The starting design is a 79-residue minibinder that rests two helices against the bacterial copper chaperone CopZ. All structures and binding outcomes here are predictions drawn from a modeled interface, not measurements.

Target sequence: MKRKFQINGISCGGCISRVKKTLEEHPKIEKAEIFLAPKGATIITMKETLSVDELQKQLSNLEGYTIEKL

Starting binder: SEYFSDEEIEEVIELMKEFAMKNIPKSKSERDAEELRDEFLWEAYSVLDEEIENLDEAIEILKKMFRELLEERMRRLNR

Predicted structure:
């Protein structure tokens, strides 16, 4: 199932691929797509619905990124 | 969406990625082309979430939307 999110903290030098990789390491996430335009717009494909809090925990290994449900 | 499975959405998105790659002028910079593609695909996800029940109709709407987006960008660049 696909859900829309905003990831804040994405910069030109920010590692979209690193954020994508970190999210996709979660066993219930199939795919994360992070867009440059609009910056930080994100589609996450999940095997089971994850809460925003669970997604934020997954990103906690990276400093400076927050995620909000759209 | 309530009308399309995740597999159907993914198939349409892949088709639209290919469509965009074929239809963005090679004269645009790689950065400009990537931003245009991203804007288009983000809107494509929104269209597939709407109350459009027919995939063929959605695809035609997406193709029209892409052409309008590209035309607007070309006017802004004066090229």

On the binder's first helix, Glu10 forms salt bridges with target Lys2 and Lys31. The second helix lays Trp42 and Tyr45 across the target's strands, while Asp38 meets the loop at target Leu36. Each design is compared with the reference, meaning the best design so far, and every replacement is in the binder.

Is glutamate 34 to methionine a good idea or a bad one for binding?

A good idea: predicted affinity rises sharply, and this becomes the reference. Glu34 lay against target Leu36, which Met34 only grazes, while Tyr45 gains packing with target Glu33. Removing a charge beside a hydrophobic leucine may help, though the contacts hardly explain so large a gain.

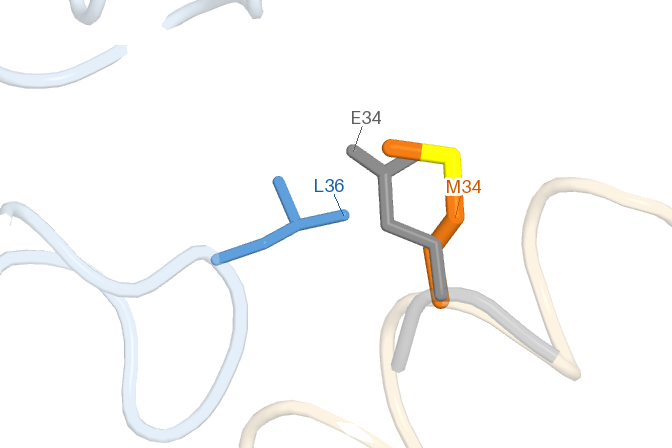
Glutamate 34 to methionine beside target Leu36, with the old side chain gray, the new one orange and the target blue. These views use one predicted model apiece and draw its polar contacts as dashes; a bond that most other predictions lack is treated as absent in the text.

Are aspartate 6 to glutamate, glutamate 35 to phenylalanine and leucine 41 to lysine together likely to gain or lose affinity?

Likely to lose a great deal, with no reliable bound arrangement predicted. In the reference, Asp6 hydrogen-bonds to the backbone of target Met1, Glu35 rests on target Leu36 and Ala37, and Leu41 brushes target Phe35. A charged lysine beside that ring may be costly, but no replacement is tested alone.

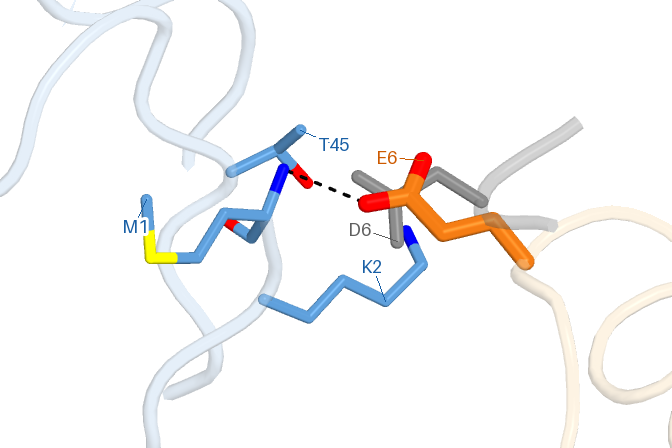
Aspartate 6 to glutamate near target Met1, Lys2 and Thr45.

Does serine 46 to glutamate give tighter binding than the reference?

No, predicted binding is essentially unchanged, so serine stays. A hydrogen bond to target Lys4 becomes a salt bridge, but Asp6 loses its bond to target Met1, perhaps offsetting any benefit.

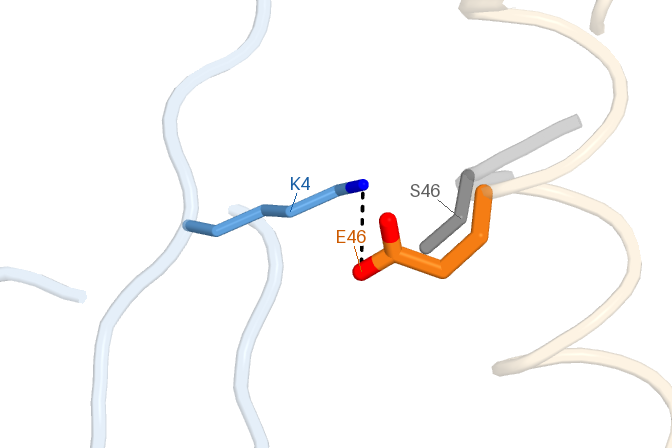
Serine 46 to glutamate beside target Lys4.

Do lysine 28 to leucine and leucine 41 to valine compromise binding?

They don't; they are predicted to strengthen it, and both enter the reference. Val41 sits against target Phe35, which leucine only brushed, and Lys17 gains a salt bridge to target Glu33. Loop position 28 makes no lasting target contact either way. Better hydrophobic fit is plausible, but the credit cannot be divided.

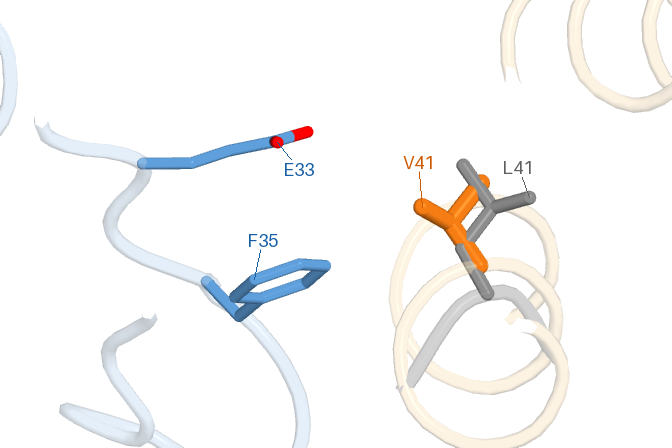
Leucine 41 to valine near target Glu33 and Phe35.

What about leucine 28 back to lysine with glutamate 39 to serine: good idea or bad?

Bad idea; modeled binding drops, and neither is kept. Ser39 retains the backbone hydrogen bond to target Ala37, and position 28 still lacks a steady partner. Tyr45 loses packing with target Glu33, but the replaced residues' own contacts offer no explanation.

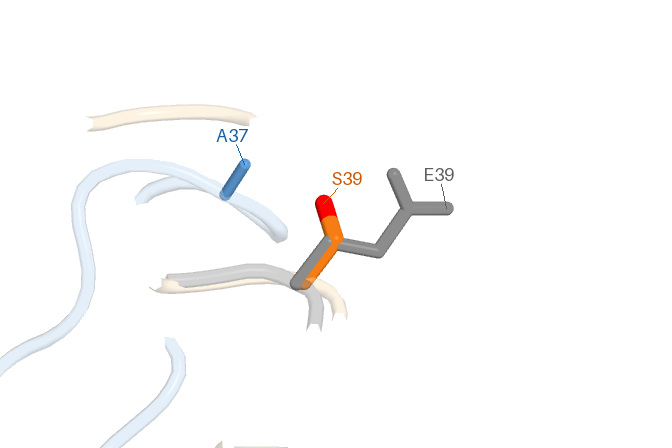
Glutamate 39 to serine beside target Ala37.

Is tyrosine 45 to alanine likely to gain or lose affinity?

Likely to lose heavily, and the predicted placement becomes uncertain. Tyr45 lies against target Lys2, Glu33, Phe35 and Ile43 and hydrogen-bonds to that glutamate. Alanine has neither the ring nor the hydroxyl, which probably explains the loss.

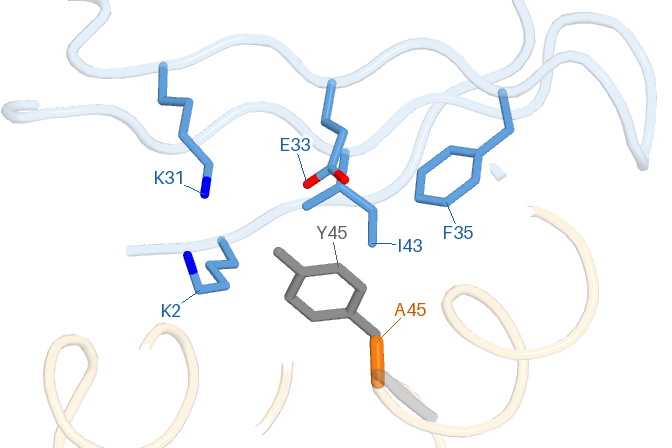
Tyrosine 45 to alanine, overlaid on the reference pose, among target Lys2, Glu33, Phe35 and Ile43.

Does the design with glutamate 39 to alanine bind more tightly?

No, computed binding is about the same, and the reference stands. The hydrogen bond to target Ala37 joins the two backbones, so it survives. This tolerance hints that losing Leu28 contributed to the drop seen with Ser39, although serine and alanine need not behave alike.

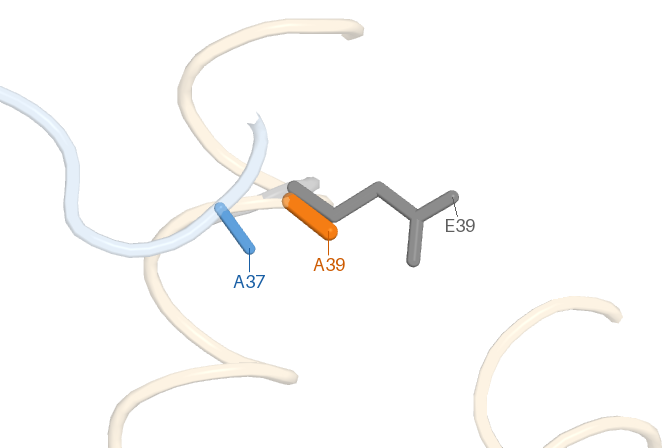
Glutamate 39 to alanine beside target Ala37.

Is binding compromised by aspartate 38 to leucine with serine 46 to proline?

Yes, severely in the prediction, which yields no dependable complex. Asp38 hydrogen-bonds to the backbone of target Leu36, and Ser46 to target Lys4. Neither new side chain can do this, and proline may also distort the helix, so either could be responsible.

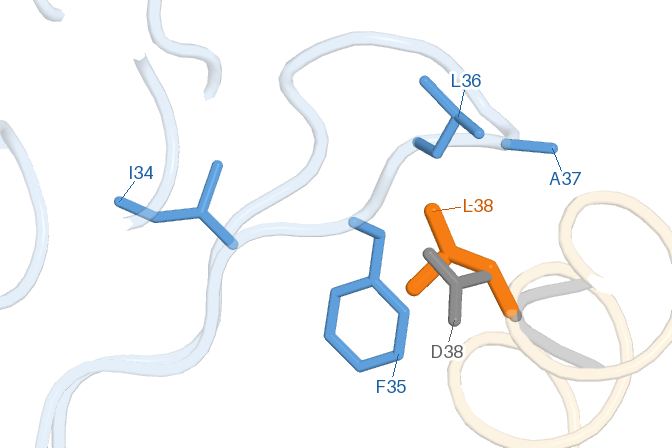
Aspartate 38 to leucine, overlaid on the reference pose, near target Phe35, Leu36 and Ala37.

Is aspartate 38 to methionine a good idea or a bad one?

A bad one; predicted binding falls steeply. Methionine touches target Phe35, Leu36 and Ala37 but gives up aspartate's hydrogen bond to the backbone. Met34 also loses packing with target Leu36, and Tyr45 with target Glu33. Hydrophobic contact apparently cannot substitute for this polar anchor.

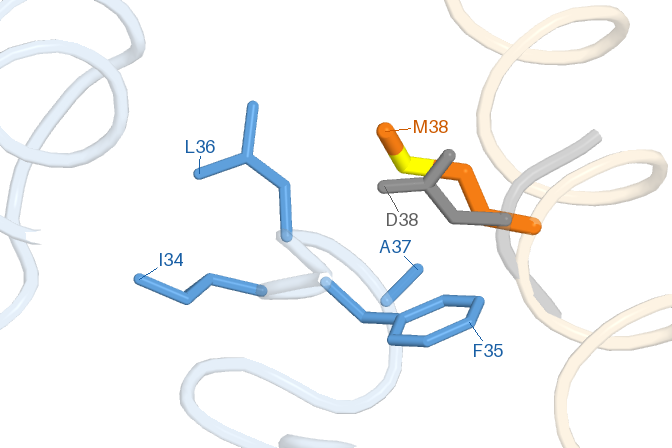
Aspartate 38 to methionine near target Phe35, Leu36 and Ala37.

Would glutamate 10 to aspartate with arginine 31 to proline gain or lose affinity?

Likely neither; affinity is expected to hold, and the reference stays. Asp10 keeps the salt bridges to target Lys2 and Lys31 but approaches the negative target Glu30. Pro31 sheds arginine's potential repulsion with target Lys39 along with its contact with target Leu36. Met34 also leaves that leucine, while Asp6 gains contact with target Met1 and Lys2. These shifts may cancel.

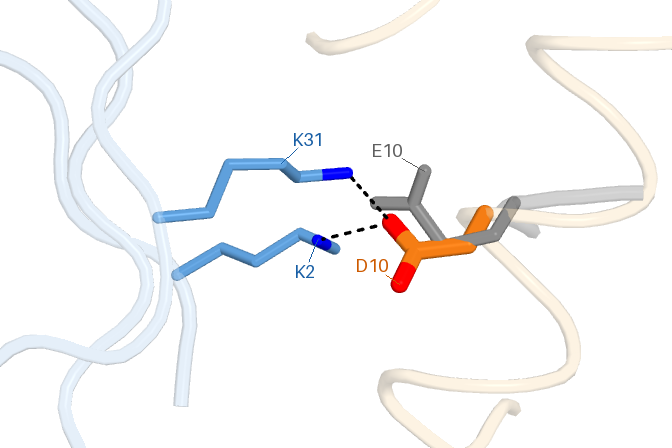
Glutamate 10 to aspartate beside target Lys2 and Lys31.

Do glutamate 2 to lysine and glutamate 39 to alanine tighten binding?

No, modeled binding is essentially unchanged, and neither is carried forward. Binder position 2 has no steady target contact with either charge, and Ala39 again keeps the backbone bond to target Ala37.

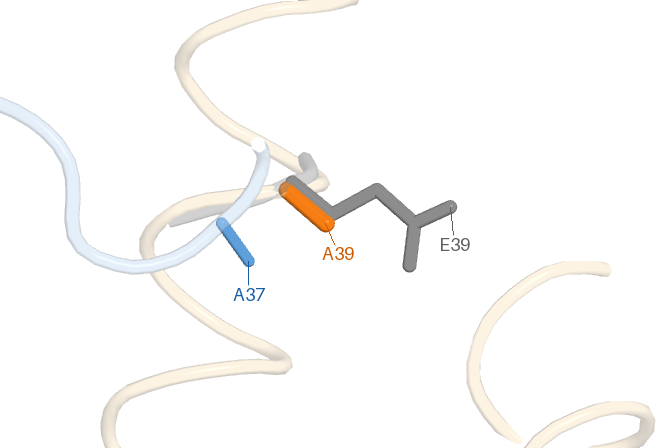
Glutamate 39 to alanine next to target Ala37.

Do glutamate 10 to tyrosine and tryptophan 42 to methionine compromise binding?

Yes, predicted binding is far weaker, with no trustworthy placement. Tyrosine cannot form Glu10's salt bridges, and methionine is unlikely to cover Trp42's broad footprint on target Lys4, Phe35, Pro38, Ala41, Thr42, Ile43 and Leu70. Both losses may matter.

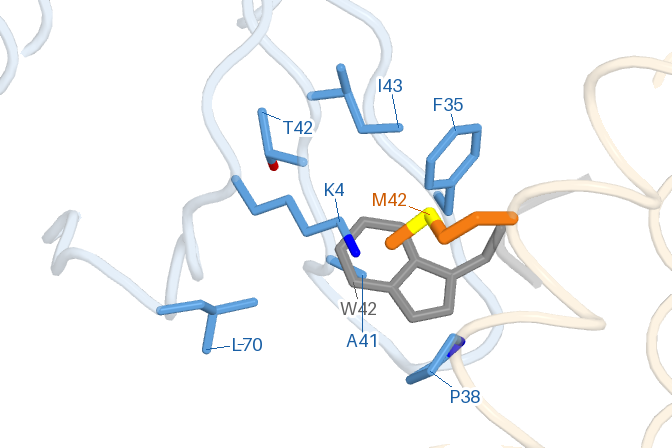
Tryptophan 42 to methionine among target Lys4, Phe35, Pro38, Ile43 and Leu70.

Taken together, are methionine 34 to isoleucine, glutamate 39 to tyrosine and tyrosine 45 to arginine a good idea or a bad one?

A bad idea; computed binding drops sharply, and the complex is uncertain. In the reference, Met34 touches target Leu36, Glu39 bonds to target Ala37, and Tyr45 covers the strands. Losing Tyr45 is a natural suspect given the alanine result there, but the other replacements may contribute.

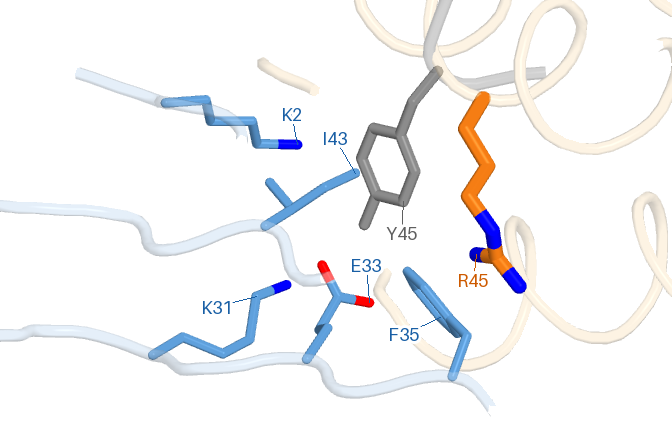
Tyrosine 45 to arginine among target Lys2, Glu33, Phe35 and Ile43.

On the present reference, is serine 46 to glutamate likely to gain or lose affinity?

Likely neither; predicted affinity holds, and serine remains. The hydrogen bond to target Lys4 again becomes a salt bridge, this time with nothing lost elsewhere. The attraction may only repay the cost of drawing the charges out of water.

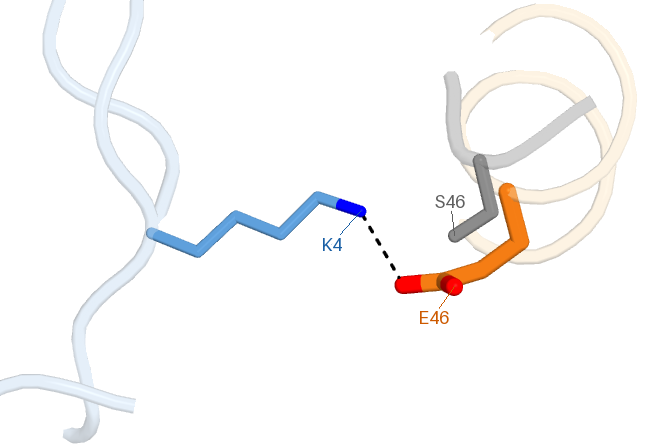
Serine 46 to glutamate next to target Lys4.

With aspartate 6 to glutamate, serine 46 to valine and arginine 79 to glutamine, does the design bind more tightly?

Yes, it is predicted to, and it becomes the reference. Glu6 settles against target Met1, which aspartate only grazed, and Ile9 gains contact with target Lys2. Val46 gives up the hydrogen bond to target Lys4, which now pairs with the binder's Asp49. Position 79 has no steady contact before or after. The new packing and salt bridge may explain the gain, but no replacement is isolated.

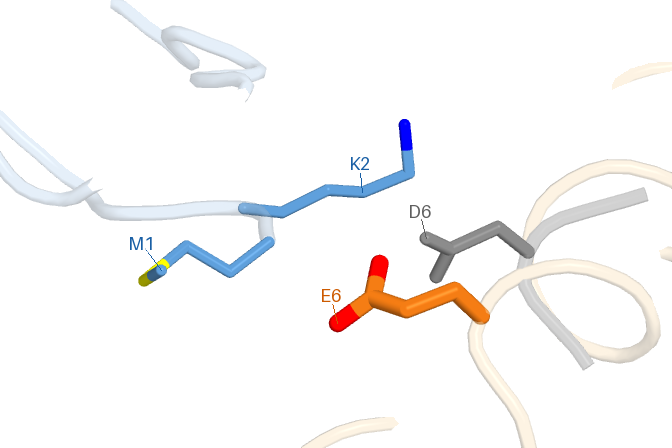
Aspartate 6 to glutamate beside target Met1 and Lys2.

Does aspartate 38 to asparagine compromise binding?

Yes, predicted binding suffers greatly, and no convincing complex emerges. Asp38 fits against target Phe35 and Ala37 while bonding to the backbone of target Leu36. Asparagine is similar in size and can also hydrogen-bond, which suggests that the site needs the charged carboxylate itself.

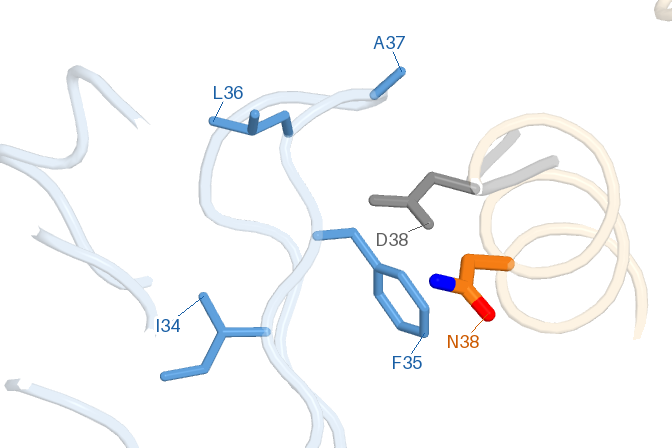
Aspartate 38 to asparagine near target Phe35, Leu36 and Ala37.

The best design overall carries Glu6, Leu28, Met34, Val41, Val46 and Gln79, and is predicted to bind far better than the start, with a confidently modeled interface.

Final binder: SEYFSEEEIEEVIELMKEFAMKNIPKSLSERDAMELRDEFVWEAYVVLDEEIENLDEAIEILKKMFRELLEERMRRLNQ

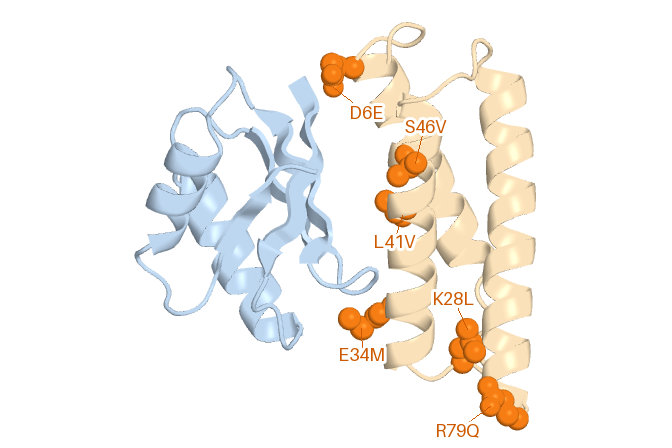
The final complex, with the target pale blue, the binder pale orange and side chains that differ from the start as orange spheres.

What does this target want from a binder?

The predictions favor a helix with aspartate at 38 for the backbone of target Leu36, tyrosine at 45 over target Glu33 and Phe35, and probably tryptophan at 42, though it is never replaced alone. Methionine is strongly preferred to glutamate at 34. Around this core, an acidic residue at 10, Lys17 and Asp49 complement the target's charges. Leu28 with Val41, and Glu6 with Val46 and Gln79, are favored as groups, while position 39 bonds through its backbone and tolerates alanine.

The predictions argue against trading Asp38 for a hydrophobic residue or even its amide, and against stripping the ring from position 45. They also show no gain from a salt bridge made through position 46.